Designing a minibinder against a Nitrobacter carrier domain-containing protein

The target is a carrier domain-containing protein from Nitrobacter.

Target sequence: MKDASKSEVELASLILGYLCEAAPDQAASLTVDAKILDVIDSFSFVEMFGFIEAERGAAIDLSKAGPQDLETVQSFARFLSRI

Starting minibinder: SKKRRRAAAKKLLKFIKKAAENWFPEKEESFPNESGGFTKEDAQEMIDEIDEALDDPDTSTEEILDKLDELEDNFGSGNPNIDLHIKLIKDILR

Here is the predicted structure of the unmutated complex.
Amino acid sequence: MKDASKSEVELASLILGYLCEAAPDQAASLTVDAKILDVIDSFSFVEMFGFIEAERGAAIDLSKAGPQDLETVQSFARFLSRI
Amino acid sequence: SKKRRRAAAKKLLKFIKKAAENWFPEKEESFPNESGGFTKEDAQEMIDEIDEALDDPDTSTEEILDKLDELEDNFGSGNPNIDLHIKLIKDILR
């Protein structure tokens, strides 16, 4: 039983919720496999990042994030669950 | 929106600066660094220049992108996490 996977699921839901509000015309097709930067641009991604920090009540350090970590909703949620 | 985009760019630039501080090429006592001359201090100086340029409305976006290209060639090369952040900043500013 893994506590980290529970936190990953919650983070994925938070990210999906943001993407659904930011791109309502795509909302029905969004899953955890969605490529974040295919849905929103880099500027909106930074705004989403700020939203996630506010929901967690703590700053998030992206300095160690690699390209694969930012690719999909699932990969970003998994990265965020480890930090 | 130029001001807001530059603010977003500065937020990501802070992560590049933090990554540069975790890169310790000055531990070169008996081990010459493999980069051949690009140092932690060089990276920090370039990052500070970009940070100042982002605050200066008289500095053109093209000039800032040129500085980011230089940082990408010297620090982002061989550092995929840094390269990612530089590319995101460049996309924000375009």

All structures and outcomes here come from computational prediction, and none has been tested experimentally.

The first round combines K11R, N81P, L84Y and K87F, and predicted affinity rises. On the binder's helix 1, R11 keeps the lysine's contacts with the target's E53 and F49 and also reaches V46. On helix 4, P81 gives up a hydrogen bond to the target's K64 backbone and rests against the K64–G66 loop, while Y84 covers P67 and L70. F87 makes no lasting contact. Better nonpolar packing may explain the gain, though no single mutation can take the credit. All four enter the current lead.

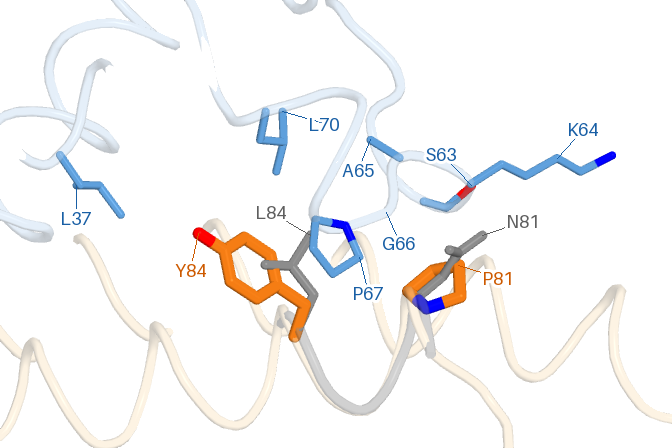
N81P and L84Y near the target's K64–P67 and L70, with old side chains gray, new ones orange and target residues blue. In every panel, a dashed line is a polar contact in that particular model; the text follows the consensus of the predictions, so the two can differ.

Next come A19S, H85D and L88A, for a large predicted loss, and the model can no longer place the binder reliably. H85 had hydrogen-bonded to the target's L62 backbone, and aspartate cannot ordinarily donate such a bond. A19 and L88 had only grazed the target, although shrinking L88 could also leave a gap.

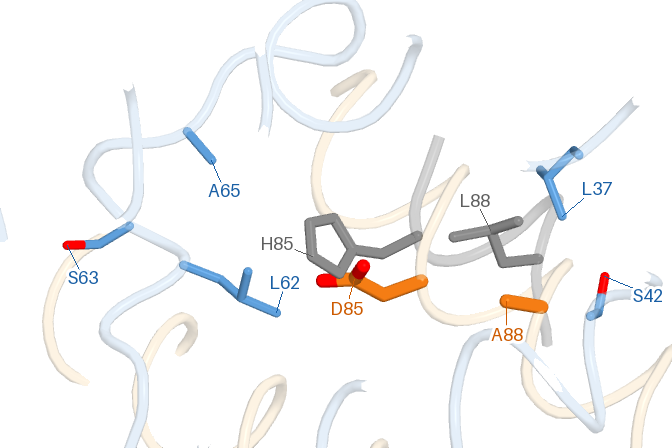
L88A and H85D beside the target's L37, S42 and L62.

With F15V and M46Q, the design scores level with the current lead, which stays. Valine keeps the target's L62 and S63 but loses the phenylalanine's reach to F49 and D61, and binder position 46 remains off the interface. A19 settles against S63, and H85 loses its hydrogen bond. Neither the ring nor that bond appears indispensable in this setting.

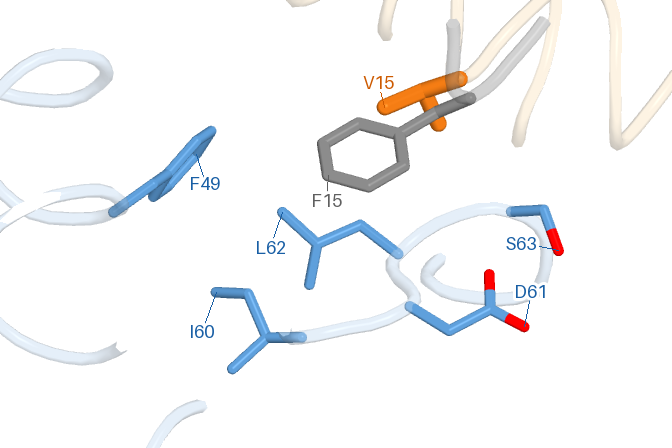
F15V against the target's F49 and I60–S63.

R5L with A8W scores far below the current lead and yields no trustworthy complex. R5 had lain against the target's F43, and A8 against both F43 and V46. Where an alanine is close enough to touch the target, tryptophan probably has no room, though R5L may contribute.

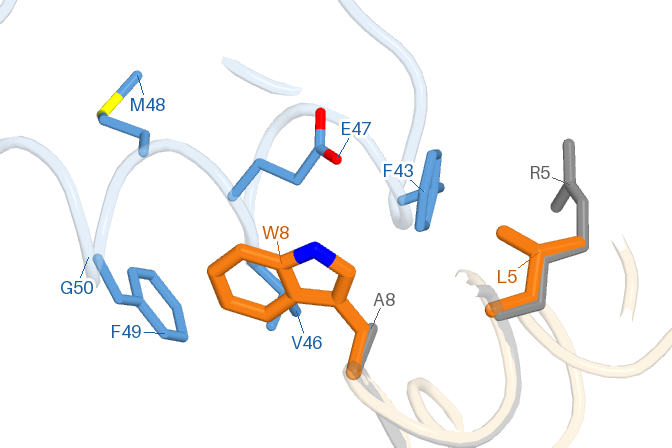
A8W and R5L near the target's F43 and V46, with the variant overlaid on the earlier pose.

Round five tries R4H, A8Y, K18R and P80L, and predicted affinity falls sharply, with no dependable binding mode. Position 8 again receives a bulky ring, and histidine is poorly suited to replace R4's salt bridge with the target's E47. K18R preserves the charge facing the target's D61, and P80 had only brushed P67, so those two are less obvious suspects.

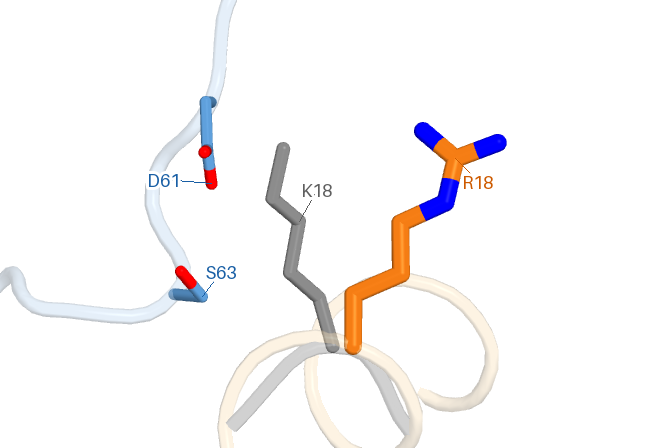
K18R by the target's D61 and S63, with the variant overlaid on the earlier pose.

The pair R5P and L88F is expected to hurt badly, and the docking becomes uncertain. Proline could distort helix 1 where R5 met the target's F43, while phenylalanine adds bulk where L88 lightly touched the target's L37 and S42. Either could be responsible.

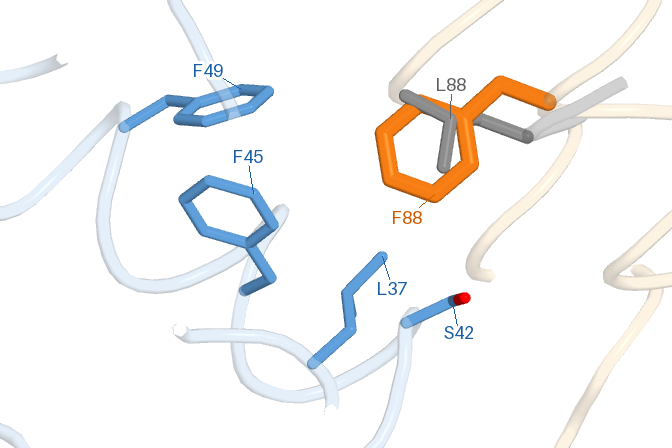
L88F among the target's L37, S42, F45 and F49.

R4E, P81S, Y84V and H85R together bring a large predicted loss, again without a credible pose. E4 would put a negative charge opposite the target's E47. On helix 4, serine and valine offer less surface to the target's K64–L70 stretch, and arginine may be too long to reproduce H85's hydrogen bond to L62.

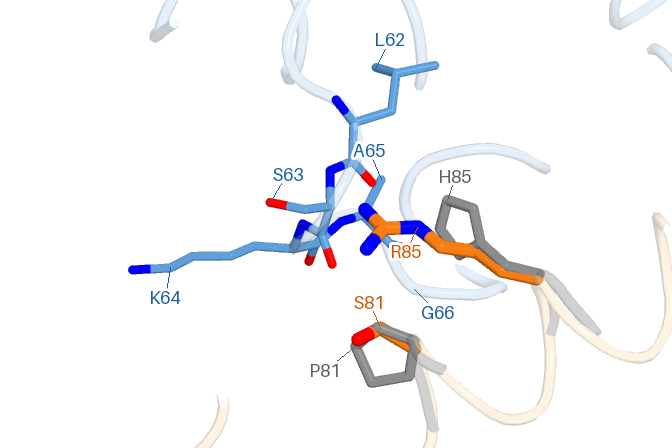
P81S and H85R along the target's L62–G66, with the variant overlaid on the earlier pose.

After F15L and A19S, predicted affinity falls steeply and the binder's placement is unresolved. F15 had spanned the target's F49 and D61–S63, but valine was tolerated there, so losing the ring is an incomplete explanation. A19S, next to the target's S63, has now appeared in two heavy losses, though never alone.

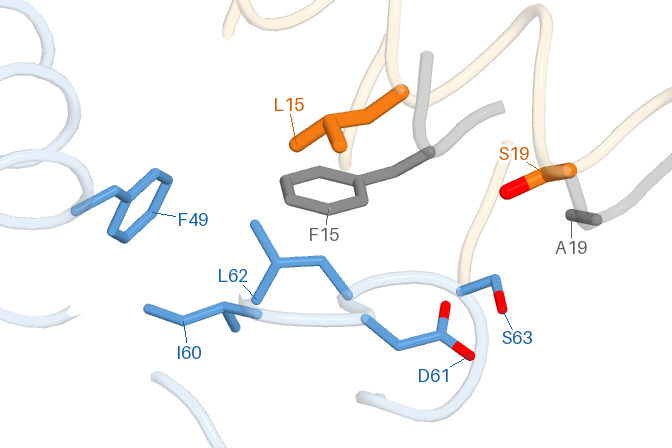
F15L and A19S facing the target's F49 and I60–S63.

Round nine, R4K with H85I, scores far below the current lead. K4 still touches the target's F43 but forms no salt bridge with E47, suggesting that arginine's reach matters as well as its charge. I85 contacts the target's L62 but cannot hydrogen-bond through its side chain. R11 also slips off F49, and F15 and K18 off S63; new contacts from F15 to I60 and P80 to P67 apparently do not compensate.

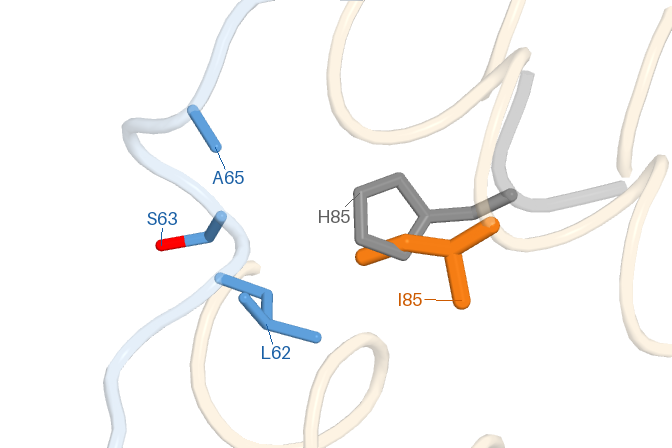
H85I next to the target's L62, S63 and A65.

Combining R4E and Y84F gives a large predicted loss. F84 covers the target's P67 and L70 just as tyrosine did. E4 stays on the target's F43 but loses the E47 salt bridge, and R11 loses F49. Repulsion between E4 and E47 is the likelier cause, although the missing tyrosine hydroxyl is not tested separately.

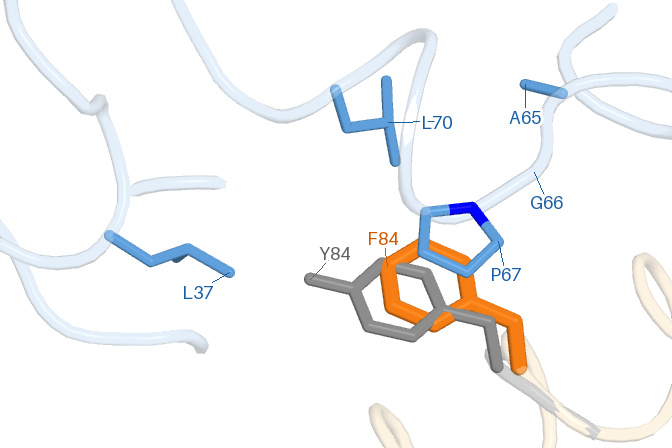
Y84F by the target's L37, P67 and L70.

A19R and Y84D are expected to hurt severely, leaving no well-defined complex. Aspartate replaces a ring with a charge against the target's nonpolar P67 and L70, where shedding water would be costly. Arginine may also crowd the target's S63, which A19 only skimmed.

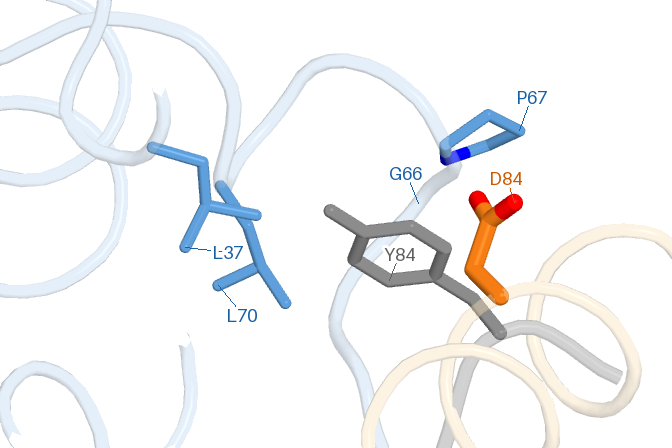
Y84D opposite the target's P67 and L70.

With L12M and K18L, predicted affinity falls. Methionine keeps the leucine's contacts with the target's V46 and F49, whereas L18 loses the salt bridge to D61 and the contact with S63. H85 picks up S63, and R11 lets go of F49. The missing charge pair is the most plausible explanation.

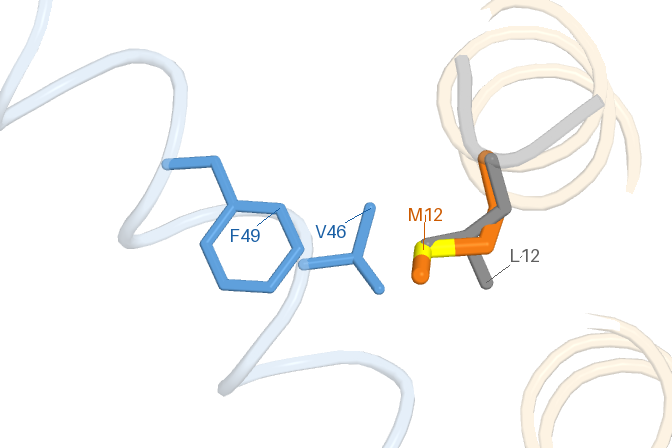
L12M against the target's V46 and F49.

Round thirteen brings R11I, F15Y, A19F and D91N, and scores far below the current lead, with no convincing pose. Isoleucine cannot form R11's salt bridge to the target's E53, the changes at 15 and 19 add bulk beside the target's D61–S63 loop, and asparagine may alter D91's hydrogen bond to the target's S42. Their effects cannot be separated.

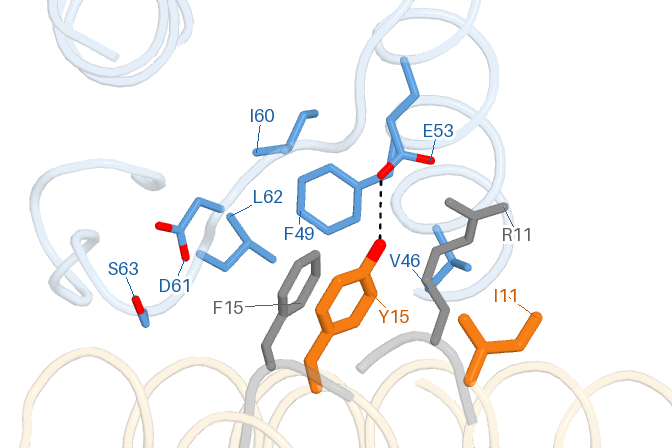
F15Y and R11I near the target's F49, E53 and I60–S63.

P25A, I47V and P80E produce a predicted gain. E80 lies against the target's P67, which proline had hardly reached, while F15 gains the target's I60 and A19 closes on S63. Binder positions 25 and 47 stay clear of the target, so any effect from them is presumably through the binder's own fold. All three join the current lead.

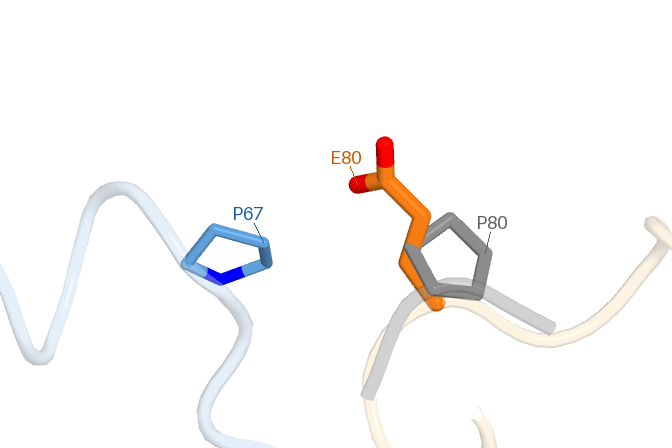
P80E beside the target's P67.

R5E and L88M leave predicted affinity essentially unchanged, and neither is kept. E5 still rests on the target's F43, suggesting that this contact depends more on the side chain's carbon stem than on its charge. M88 reaches the target's F45, but F15 loses I60 and I92 loses V46, perhaps an even trade.

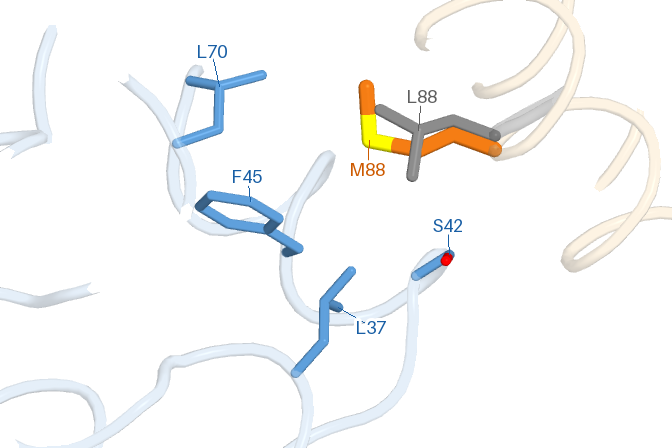
L88M among the target's L37, S42, F45 and L70.

For F15A, N22L, E80K and L88F, the result is a large predicted loss. A15 retains only the target's L62, giving up F49, I60 and D61. K80 leaves the target's P67, and P81 comes away from K64 and A65. L22 now meets K64, and F88 meets S42, F45 and V46, but these additions seem unable to offset the loosening along the target's loop.

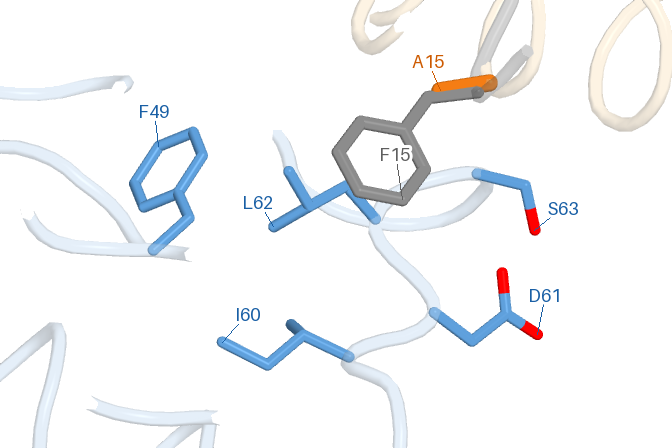
F15A facing the target's F49 and I60–S63.

Round seventeen, R5K with R94Q, scores above the current lead. K5 lies on the target's F43 as arginine did, position 94 at the binder's tail has no stable contact before or after, and F15 actually loses the target's I60. The contacts do not explain this gain. Both mutations are carried forward.

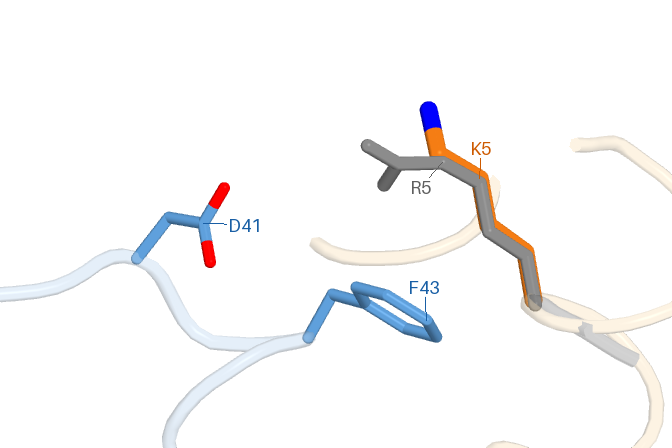
R5K near the target's D41 and F43.

P81I, Y84F and H85Y give no clear predicted gain or loss, so the current lead stands. I81 shifts along the target from K64 and A65 to A65–P67, and F84 exchanges P67 for L37 while keeping L70. Y85 preserves the hydrogen bond to the L62 backbone and adds packing with L62 and L70, and L88 reaches F45. Helix 4 seems to accept another arrangement with similar chemistry.

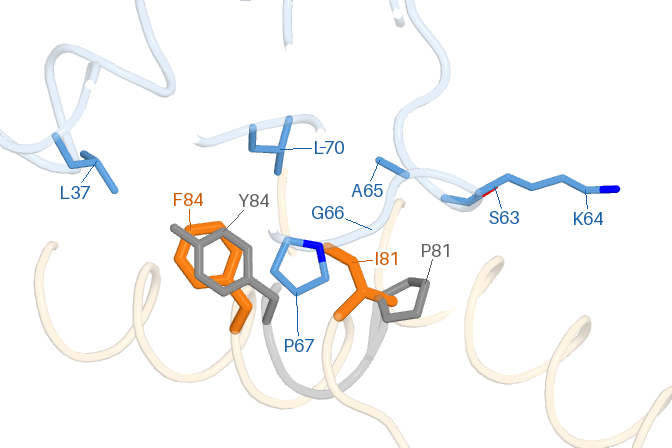
P81I and Y84F by the target's L37, K64–P67 and L70.

With L12E, F15G and D91L, predicted affinity falls drastically, and no reliable complex emerges. Glutamate brings a charge to the target's hydrophobic V46, glycine removes the side chain that covered F49, D61 and L62, and leucine cannot keep D91's hydrogen bond to S42. Any of these could contribute.

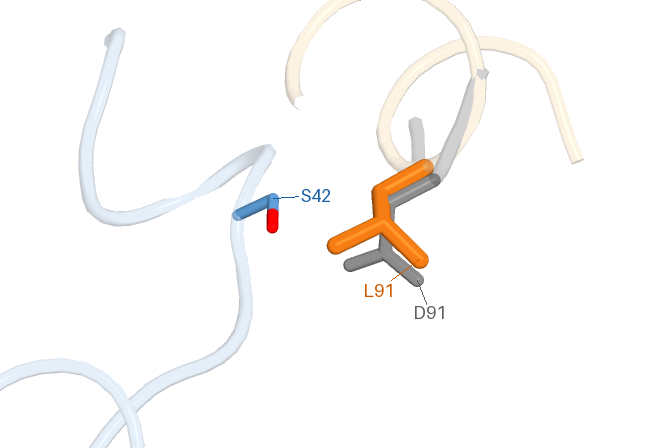
D91L at the target's S42, with the variant overlaid on the earlier pose.

The best design overall is the lead from round seventeen, carrying R5K, K11R, P25A, I47V, P80E, N81P, L84Y, K87F and R94Q. It scores far above the starting design, and its interface is predicted with confidence.

Final minibinder: SKKRKRAAAKRLLKFIKKAAENWFAEKEESFPNESGGFTKEDAQEMVDEIDEALDDPDTSTEEILDKLDELEDNFGSGNEPIDYHIFLIKDILQ

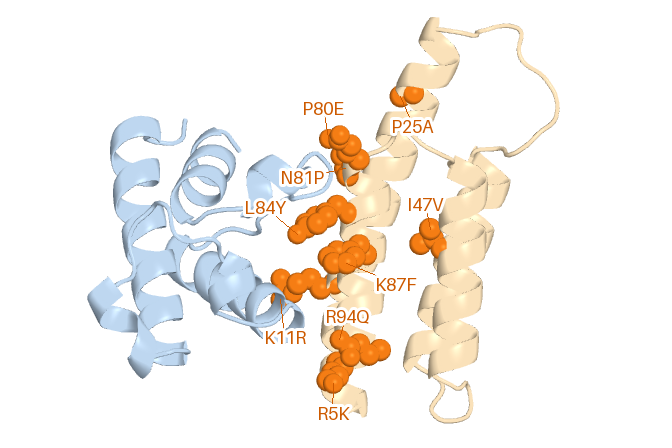
The final complex, with the target pale blue, the binder pale orange and side chains that differ from the start as orange spheres.

The predictions favor a binder that covers the target's hydrophobic F43, V46 and F49 and pairs with the acids around them, though every mutation was tested in combination. On helix 1, that means a small residue at 8, a hydrophobic one at 12, and phenylalanine at 15, where valine is the only replacement seen without a loss. R4, R11 and K18 supply positive charges for the target's E47, E53 and D61, and every variant that changed R4 scored far lower. Position 19 is best left as alanine, while position 5 accepts long side chains of either charge.

On helix 4, the predictions favor nonpolar packing from 81 against the target's K64–P67 loop, an aromatic ring at 84 over L70, and histidine or tyrosine at 85 to hydrogen-bond with the L62 backbone. Leucine or methionine suits 88, D91 provides a hydrogen bond to the target's S42, and I92 covers F43 and V46. The changes to avoid are those that accompanied predicted losses: large rings at 8 or 88, any replacement at 19, acids at 4, 12, 84 or 85, stripping 15 down to alanine or glycine, and removing the salt bridges.